Reading the interface between a nanobody and an Armillaria ubiquitin-like protein

The starting design is a 114-residue nanobody with no reliably modelled position on its target, a ubiquitin-like protein from Armillaria (possibly a single domain of it). All structures and binding effects here are inferred by computation, and none is observed.

Target sequence: MSTVASSSQLSPPPKFETDDDELVSNSDSITLKVLASTGHEKTFKLKSSTSLRKLFHVYAQTTGKDIDTLKFIYEGQRLNPHYTPKMYSMENEDTIDVMLEQIGGMARK

Starting nanobody: QVQLVESGGGLVQAGGSLRLSCAASGSVSGIRSMGWYRQAPGKQRELVAAIYSNGIIIYADSVKGRFTLSRDNAKNTVYLQMNSLKPEDTAVYYCNVRLSRSYWGQGTQVTVSS

Here is the predicted structure of the unmutated complex.
């Protein structure tokens, strides 16, 4: 009945071809390196479909830094935290650069 | 698989200039970025400047306005023009070239005397 062909009528296409193969294989993982401006590098393993925001939060927490002070760059361009490694076509062992936000005008008082 | 040849370091007095170069050879198709890091005695290595394949250049705050990174694509070479040098710029400068993995130069000493 509807299990085979059409997932569109019921909702998101959760599945088809969902089928078993694609659904079961959605656990692909990717290893990414996050390289600080000091040259210090940390390695993270995540699914290629995971939002990069999760990686950024884990990095900030692990290094004791405030995520709002960090800028994450891939291939010279700032990463959108809502996108995934798969959306950027990242490959295993790729490097993400992290830098401090360069904000002039921050008051010390 | 990739060899890096660095040159241009040396001793210079404060206020002076130096130009570093780094030529990449070997299997250099697909370079994603080229640039320079430095490490002063007793300090951690730090990024100085990098240029990405899309042409974007980033600089450390401590060198902005004084250092200029440029690239000659035909020679797979980057140059770091260092002007208004300060004793604080004294360090070993390392070329870094990234393809599928990072390659590092042997380092060239830059010493800025006061």

Numbering is sequential along each chain, without an antibody numbering scheme. Mutations are always in the nanobody, and target residues are identified as such. Each step modifies the incumbent, the best design so far, and is compared with it.

1. Judge the R32A+Y52R+R98K variant: does predicted binding drop? Result: Yes, it drops, and the starting design remains the incumbent. The mutations remove a positive charge from CDR1, add one in place of a CDR2 ring and exchange one basic residue for another in CDR3. Neither design has a dependable pose, so contacts cannot explain the decline.

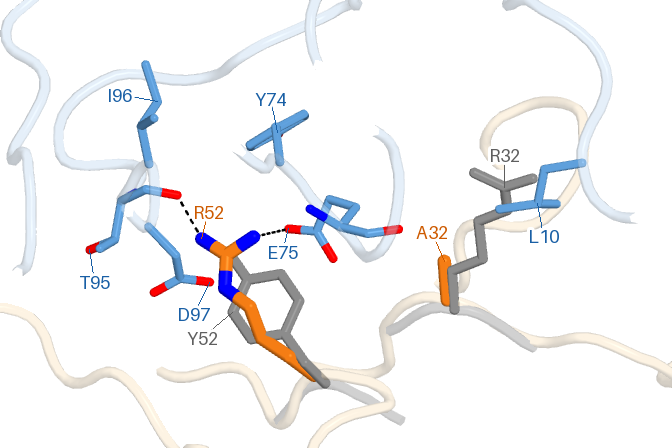
Y52R and R32A near target Y74, E75, T95 and D97, with the old binder laid onto the new pose; in close-ups, old side chains are gray, new ones orange and target residues blue. In every panel, a dashed line is a polar contact in that particular model; the text counts only contacts that most of the models share.

2. Before ordering R32H+Y52A+S53K, would you expect it to hurt binding? Result: Yes, predicted binding suffers, and the variant is dropped. R32 in CDR1 becomes shorter and mostly neutral, while CDR2 loses a ring and gains a lysine. The nanobody still finds no settled position, leaving the cause unclear.

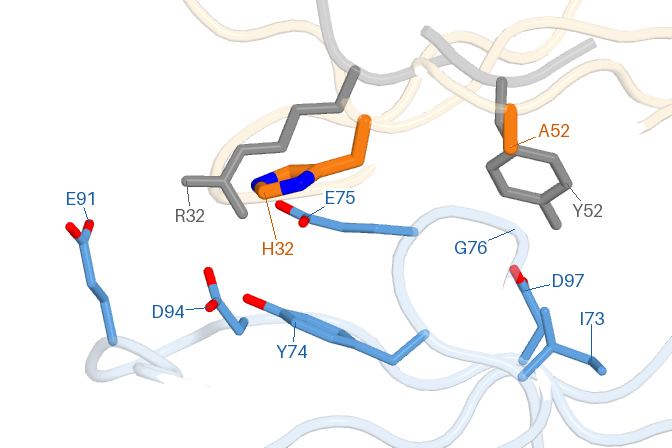
R32H and Y52A with target I73, E75, G76, D94 and D97.

3. Does Y52W+I56Y+I58Y strengthen or weaken the modelled complex? Result: It strengthens it, and all three CDR2 mutations carry forward. A well-defined pose emerges. W52 lies against target strand residues I73, D97 and M99 and loop residues E75 and G76, and hydrogen-bonds to that D97. Y56 rests on target I73 and G76 and hydrogen-bonds to target K71, while Y58 meets target M99. Broad rings with polar groups plausibly suit this mix of greasy and charged surface, though the credit belongs to the set.

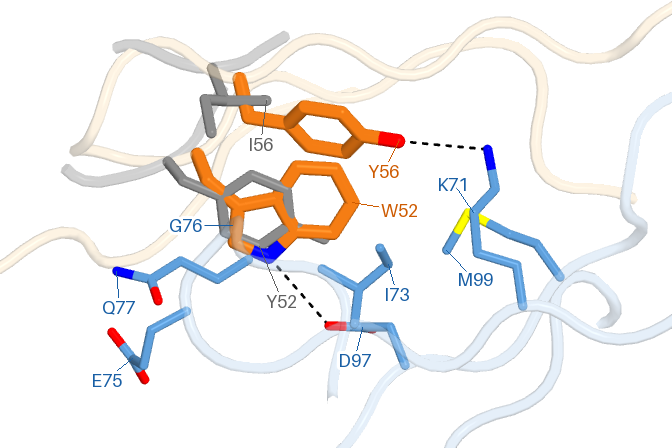
Y52W and Y56's replacement of I56, with target K71, I73, G76, D97 and M99.

4. Does predicted binding survive Y58L intact? Result: No, it weakens sharply, so Y58 stays. The tyrosine lies against target M99, whereas the leucine variant has no reliable pose. Since leucine is also hydrophobic, greasiness alone appears insufficient, and the ring's reach or flat face may matter.

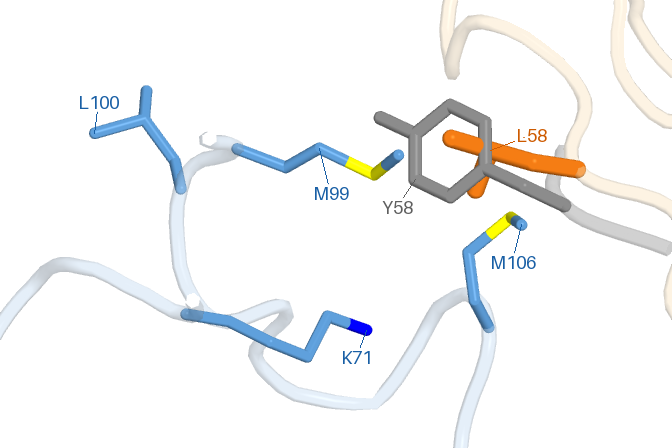
Y58L with target K71, M99 and L100.

5. Explain what Y58S does to predicted binding. Result: It impairs binding severely and is rejected. Serine keeps a hydroxyl but lacks the ring that meets target M99, and the pose again becomes uncertain. Together with leucine, this suggests that position 58 needs more than either a small polar group or a branched hydrocarbon.

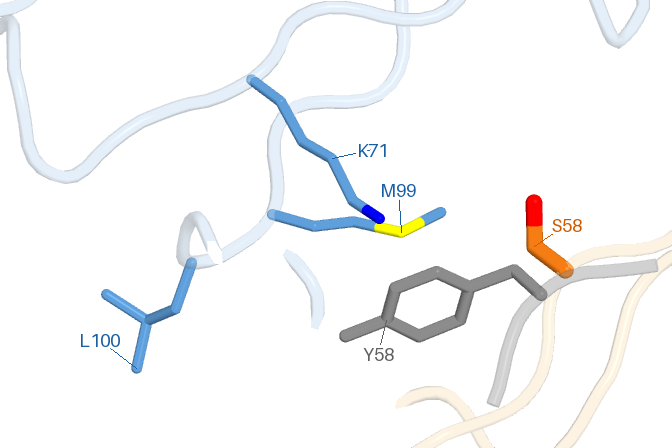
Y58S with target K71, M99 and L100.

6. Explain how S53H+I57T changes predicted binding. Result: It boosts binding, and the pair joins the incumbent. In CDR2, S53 makes no lasting contact, but H53 hydrogen-bonds to target E75. Histidine reaches farther than serine and can donate a hydrogen bond to a carboxylate. Position 57 makes no consistent contact as either residue. The new bond is a plausible explanation, but an indirect contribution from T57 cannot be excluded.

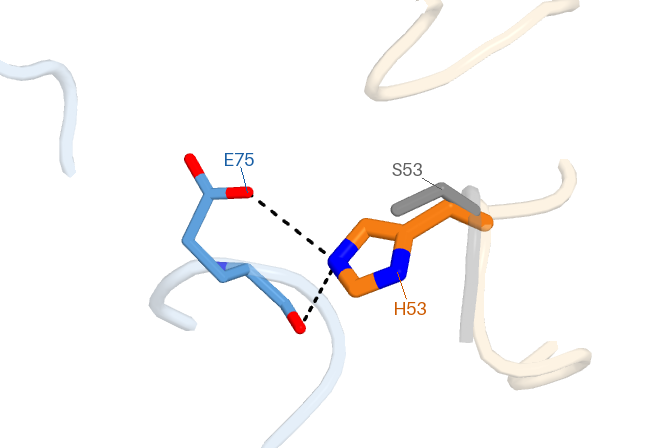
S53H with target E75.

7. Judge the Y56R+Y58M variant: does predicted binding drop? Result: Yes, it drops, and both tyrosines stay. R56 touches target G76 and Q77 but gives up the tyrosine's contacts with target K71 and I73. M58 meets target I73, whereas the incumbent's Y58 lies against target M99 and Q102. W52 loses its hydrogen bond to target D97. In the framework, L47 moves from target S37 to M99, while Y37 and R45 pick up target S37. Flexible chains in place of rings seem to let the interface slip into a less favorable arrangement.

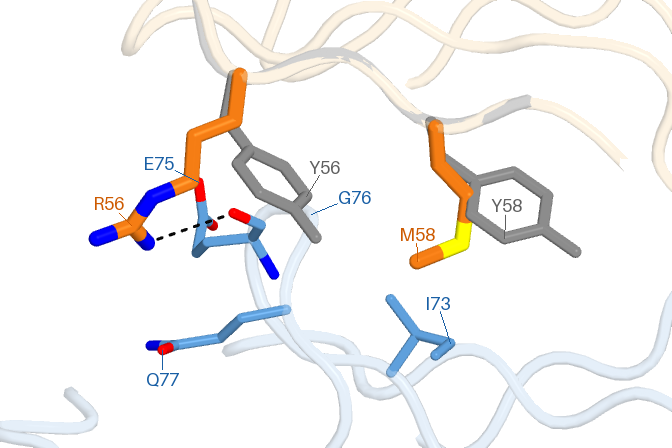
Y56R and Y58M with target I73, G76 and Q77, the old binder laid onto the new pose.

8. Would you expect N54I+Y56M+R98D to hurt binding? Result: Yes, predicted binding suffers badly, and the incumbent stands. No trustworthy pose remains. In the incumbent, CDR2's N54 hydrogen-bonds to the backbone of target G76, which an isoleucine side chain cannot do. R98 touches target T95 and forms a salt bridge with target D97, where aspartate would bring a like charge. Methionine also removes the ring and hydroxyl at 56. Any of these could contribute.

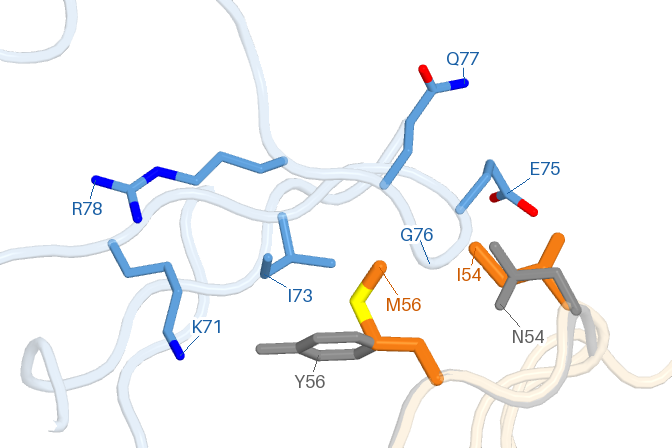
Y56M and N54I with target K71, I73, G76 and Q77, the variant laid onto the earlier pose.

9. Does H53S+Y56I strengthen or weaken the modelled complex? Result: It weakens it greatly, so neither reversion is kept. S53 loses the hydrogen bond to target E75, and I56 retains target G76 but not I73 or K71. The loss spreads: N54 lets go of target G76, and W52 no longer rests on target D97. These CDR2 residues appear to support one another around the target's loop.

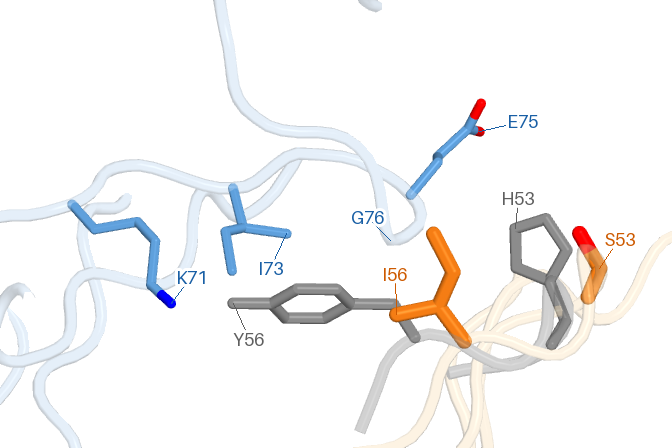
Y56I and H53S with target K71, I73, E75 and G76.

10. Does predicted binding survive Y56Q+R98K intact? Result: No, it weakens sharply, and the variant is discarded. Its placement is uncertain. Glutamine can hydrogen-bond but offers no ring to target I73 and G76. Lysine preserves the charge that pairs with target D97 but lacks arginine's flat, branched tip. Shape may therefore matter, although this pair cannot show at which position.

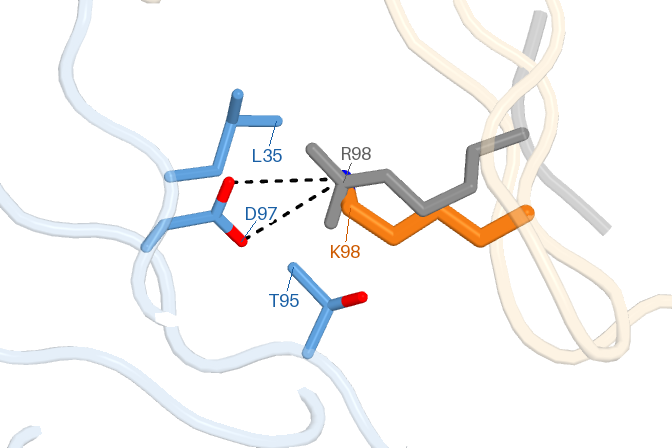
R98K with target L35, T95 and D97.

11. Explain what W52Y+N54L+Y56L does to predicted binding. Result: It impairs binding severely, and the incumbent is unchanged. The model no longer places the nanobody with confidence. Tyrosine is smaller than the tryptophan that spans target I73 to D97, and the leucine side chains cannot reproduce the hydrogen bonds from N54 to target G76 or Y56 to target K71. The combination probably sacrifices both fit and polar anchoring.

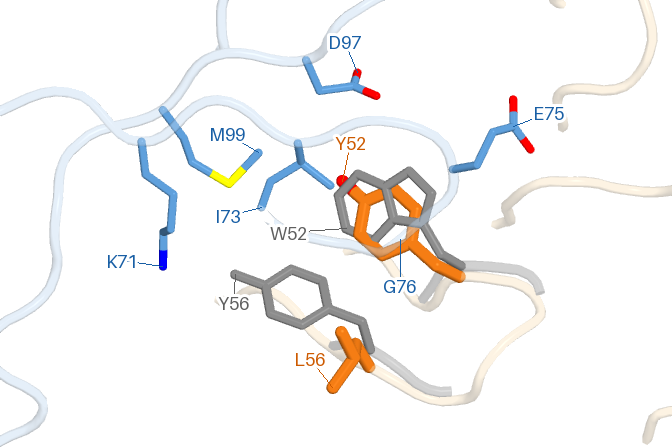
W52Y and Y56L with target K71, I73, G76, D97 and M99, the variant laid onto the earlier pose.

12. Explain briefly how S102D changes predicted binding. Result: It boosts binding substantially and enters the incumbent. S102 in CDR3 has no persistent target contact, while D102 sits near target E41, another negative charge. That would ordinarily be unfavorable, so the contacts do not explain the gain. An effect on the shape of CDR3 is possible but speculative.

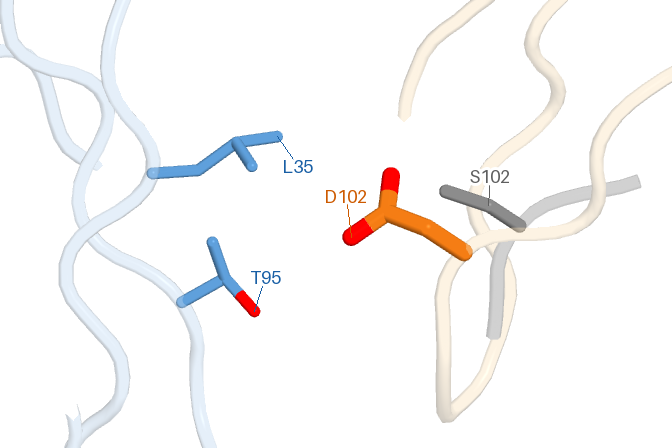
S102D with target L35 and T95.

13. Judge the R32M+Y56R+D102S variant: does predicted binding drop? Result: Yes, it drops steeply, and none of the mutations is kept. The incumbent's R32 forms salt bridges with target E75 and D94, which neutral M32 cannot maintain. R56 leaves target I73 and G76 to hydrogen-bond with target Q77, and S102 only grazes target L35. W52 loses target D97 and N54 loses its bond to the backbone of target G76, while framework Q44 gains contact with target T38. The new contacts apparently fail to compensate, and the reversal of S102D may account for part of the decline.

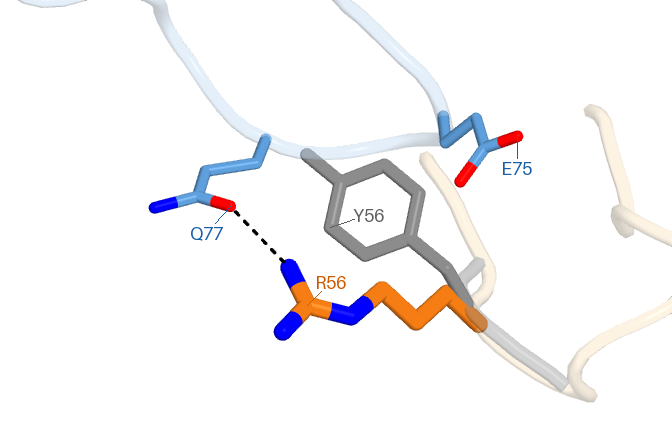
Y56R with target E75 and Q77, the old binder laid onto the new pose.

14. Before ordering W52Y+N54L+D102R, would you expect it to hurt binding? Result: Yes, predicted binding suffers heavily, and the incumbent holds. The variant has no dependable pose. It shrinks the ring at 52 and removes the amide with which N54 now bonds to the backbone of target E75 and G76. R102 might be expected to attract target E41, but any such benefit is invisible alongside the CDR2 changes.

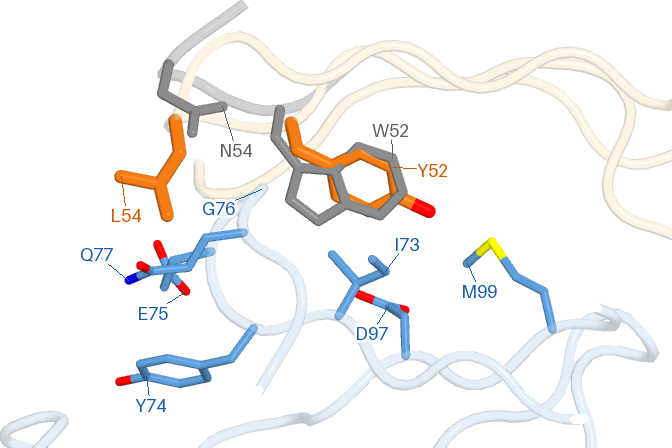
W52Y and N54L with target I73, E75, G76 and D97, the variant laid onto the earlier pose.

15. Does H53S+D102A strengthen or weaken the modelled complex? Result: It weakens it greatly and is set aside. H53's packing and hydrogen bond with target E75 disappear, and neither new residue holds a contact. R98 shifts from target T95 to L35, and R45 gains a hydrogen bond to the backbone of target T38. Removing the like charge near target E41 does not rescue the pair, whose separate effects remain unresolved.

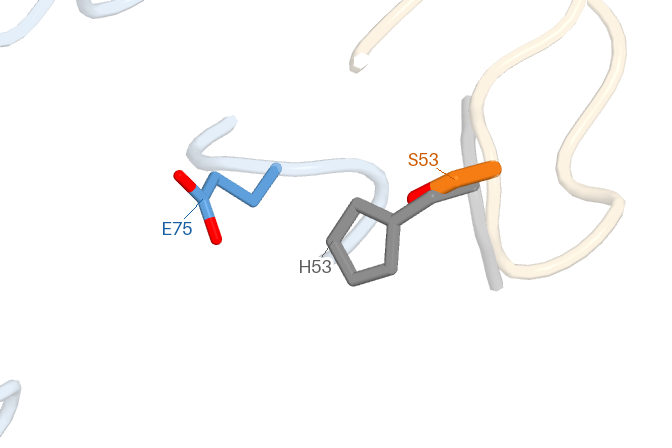
H53S with target E75.

16. Does predicted binding survive R98Y intact? Result: No, it weakens sharply, so R98 stays. Tyrosine cannot form the salt bridge with target D97, and the pose becomes unreliable. This single mutation shows that the prediction depends on position 98, probably through arginine's charge and shape, since the lysine and aspartate combinations also fare poorly.

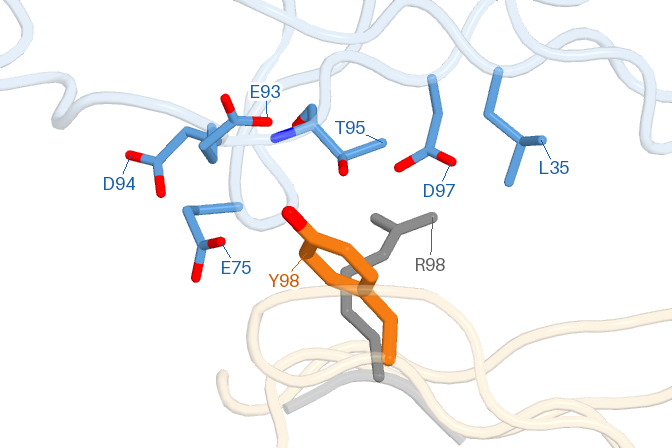
R98Y with target L35, D94, T95 and D97, the variant laid onto the earlier pose.

The best design overall comes from step 12 and carries Y52W+S53H+I56Y+I57T+I58Y+S102D. It is predicted to bind far better than the start, with a confidently modelled interface.

Final nanobody: QVQLVESGGGLVQAGGSLRLSCAASGSVSGIRSMGWYRQAPGKQRELVAAIWHNGYTYYADSVKGRFTLSRDNAKNTVYLQMNSLKPEDTAVYYCNVRLSRDYWGQGTQVTVSS

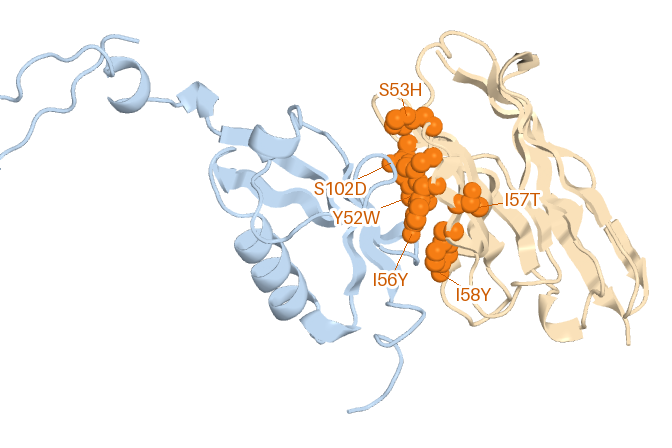
The final complex, with the target pale blue, the nanobody pale orange and side chains that differ from the start as orange spheres.

The predictions favor an aromatic CDR2 against the target's strands and adjoining loop: W52 on target I73 and D97, Y56 on target I73 and G76, and Y58 on target M99 and Q102. They also favor hydrogen-bond donors, with H53 reaching target E75 and N54 the backbone of target E75 and G76. Arginines serve the acidic patch, R32 pairing with target E75 and D94, and R98 with target D97. Around the edge, nanobody Y37, R45 and L47 meet target S37 and T38, and nanobody Y59 and D61 hydrogen-bond to target Q102, though none of these is tested by mutation.

Single mutations give the firmest support to Y58, R98 and the unexplained D102, while the other preferences rest on combinations. The predictions argue against trading the CDR2 rings for smaller or flexible side chains, replacing its donors with hydrocarbons, giving up those arginines, or removing D102 merely because a like charge lies nearby.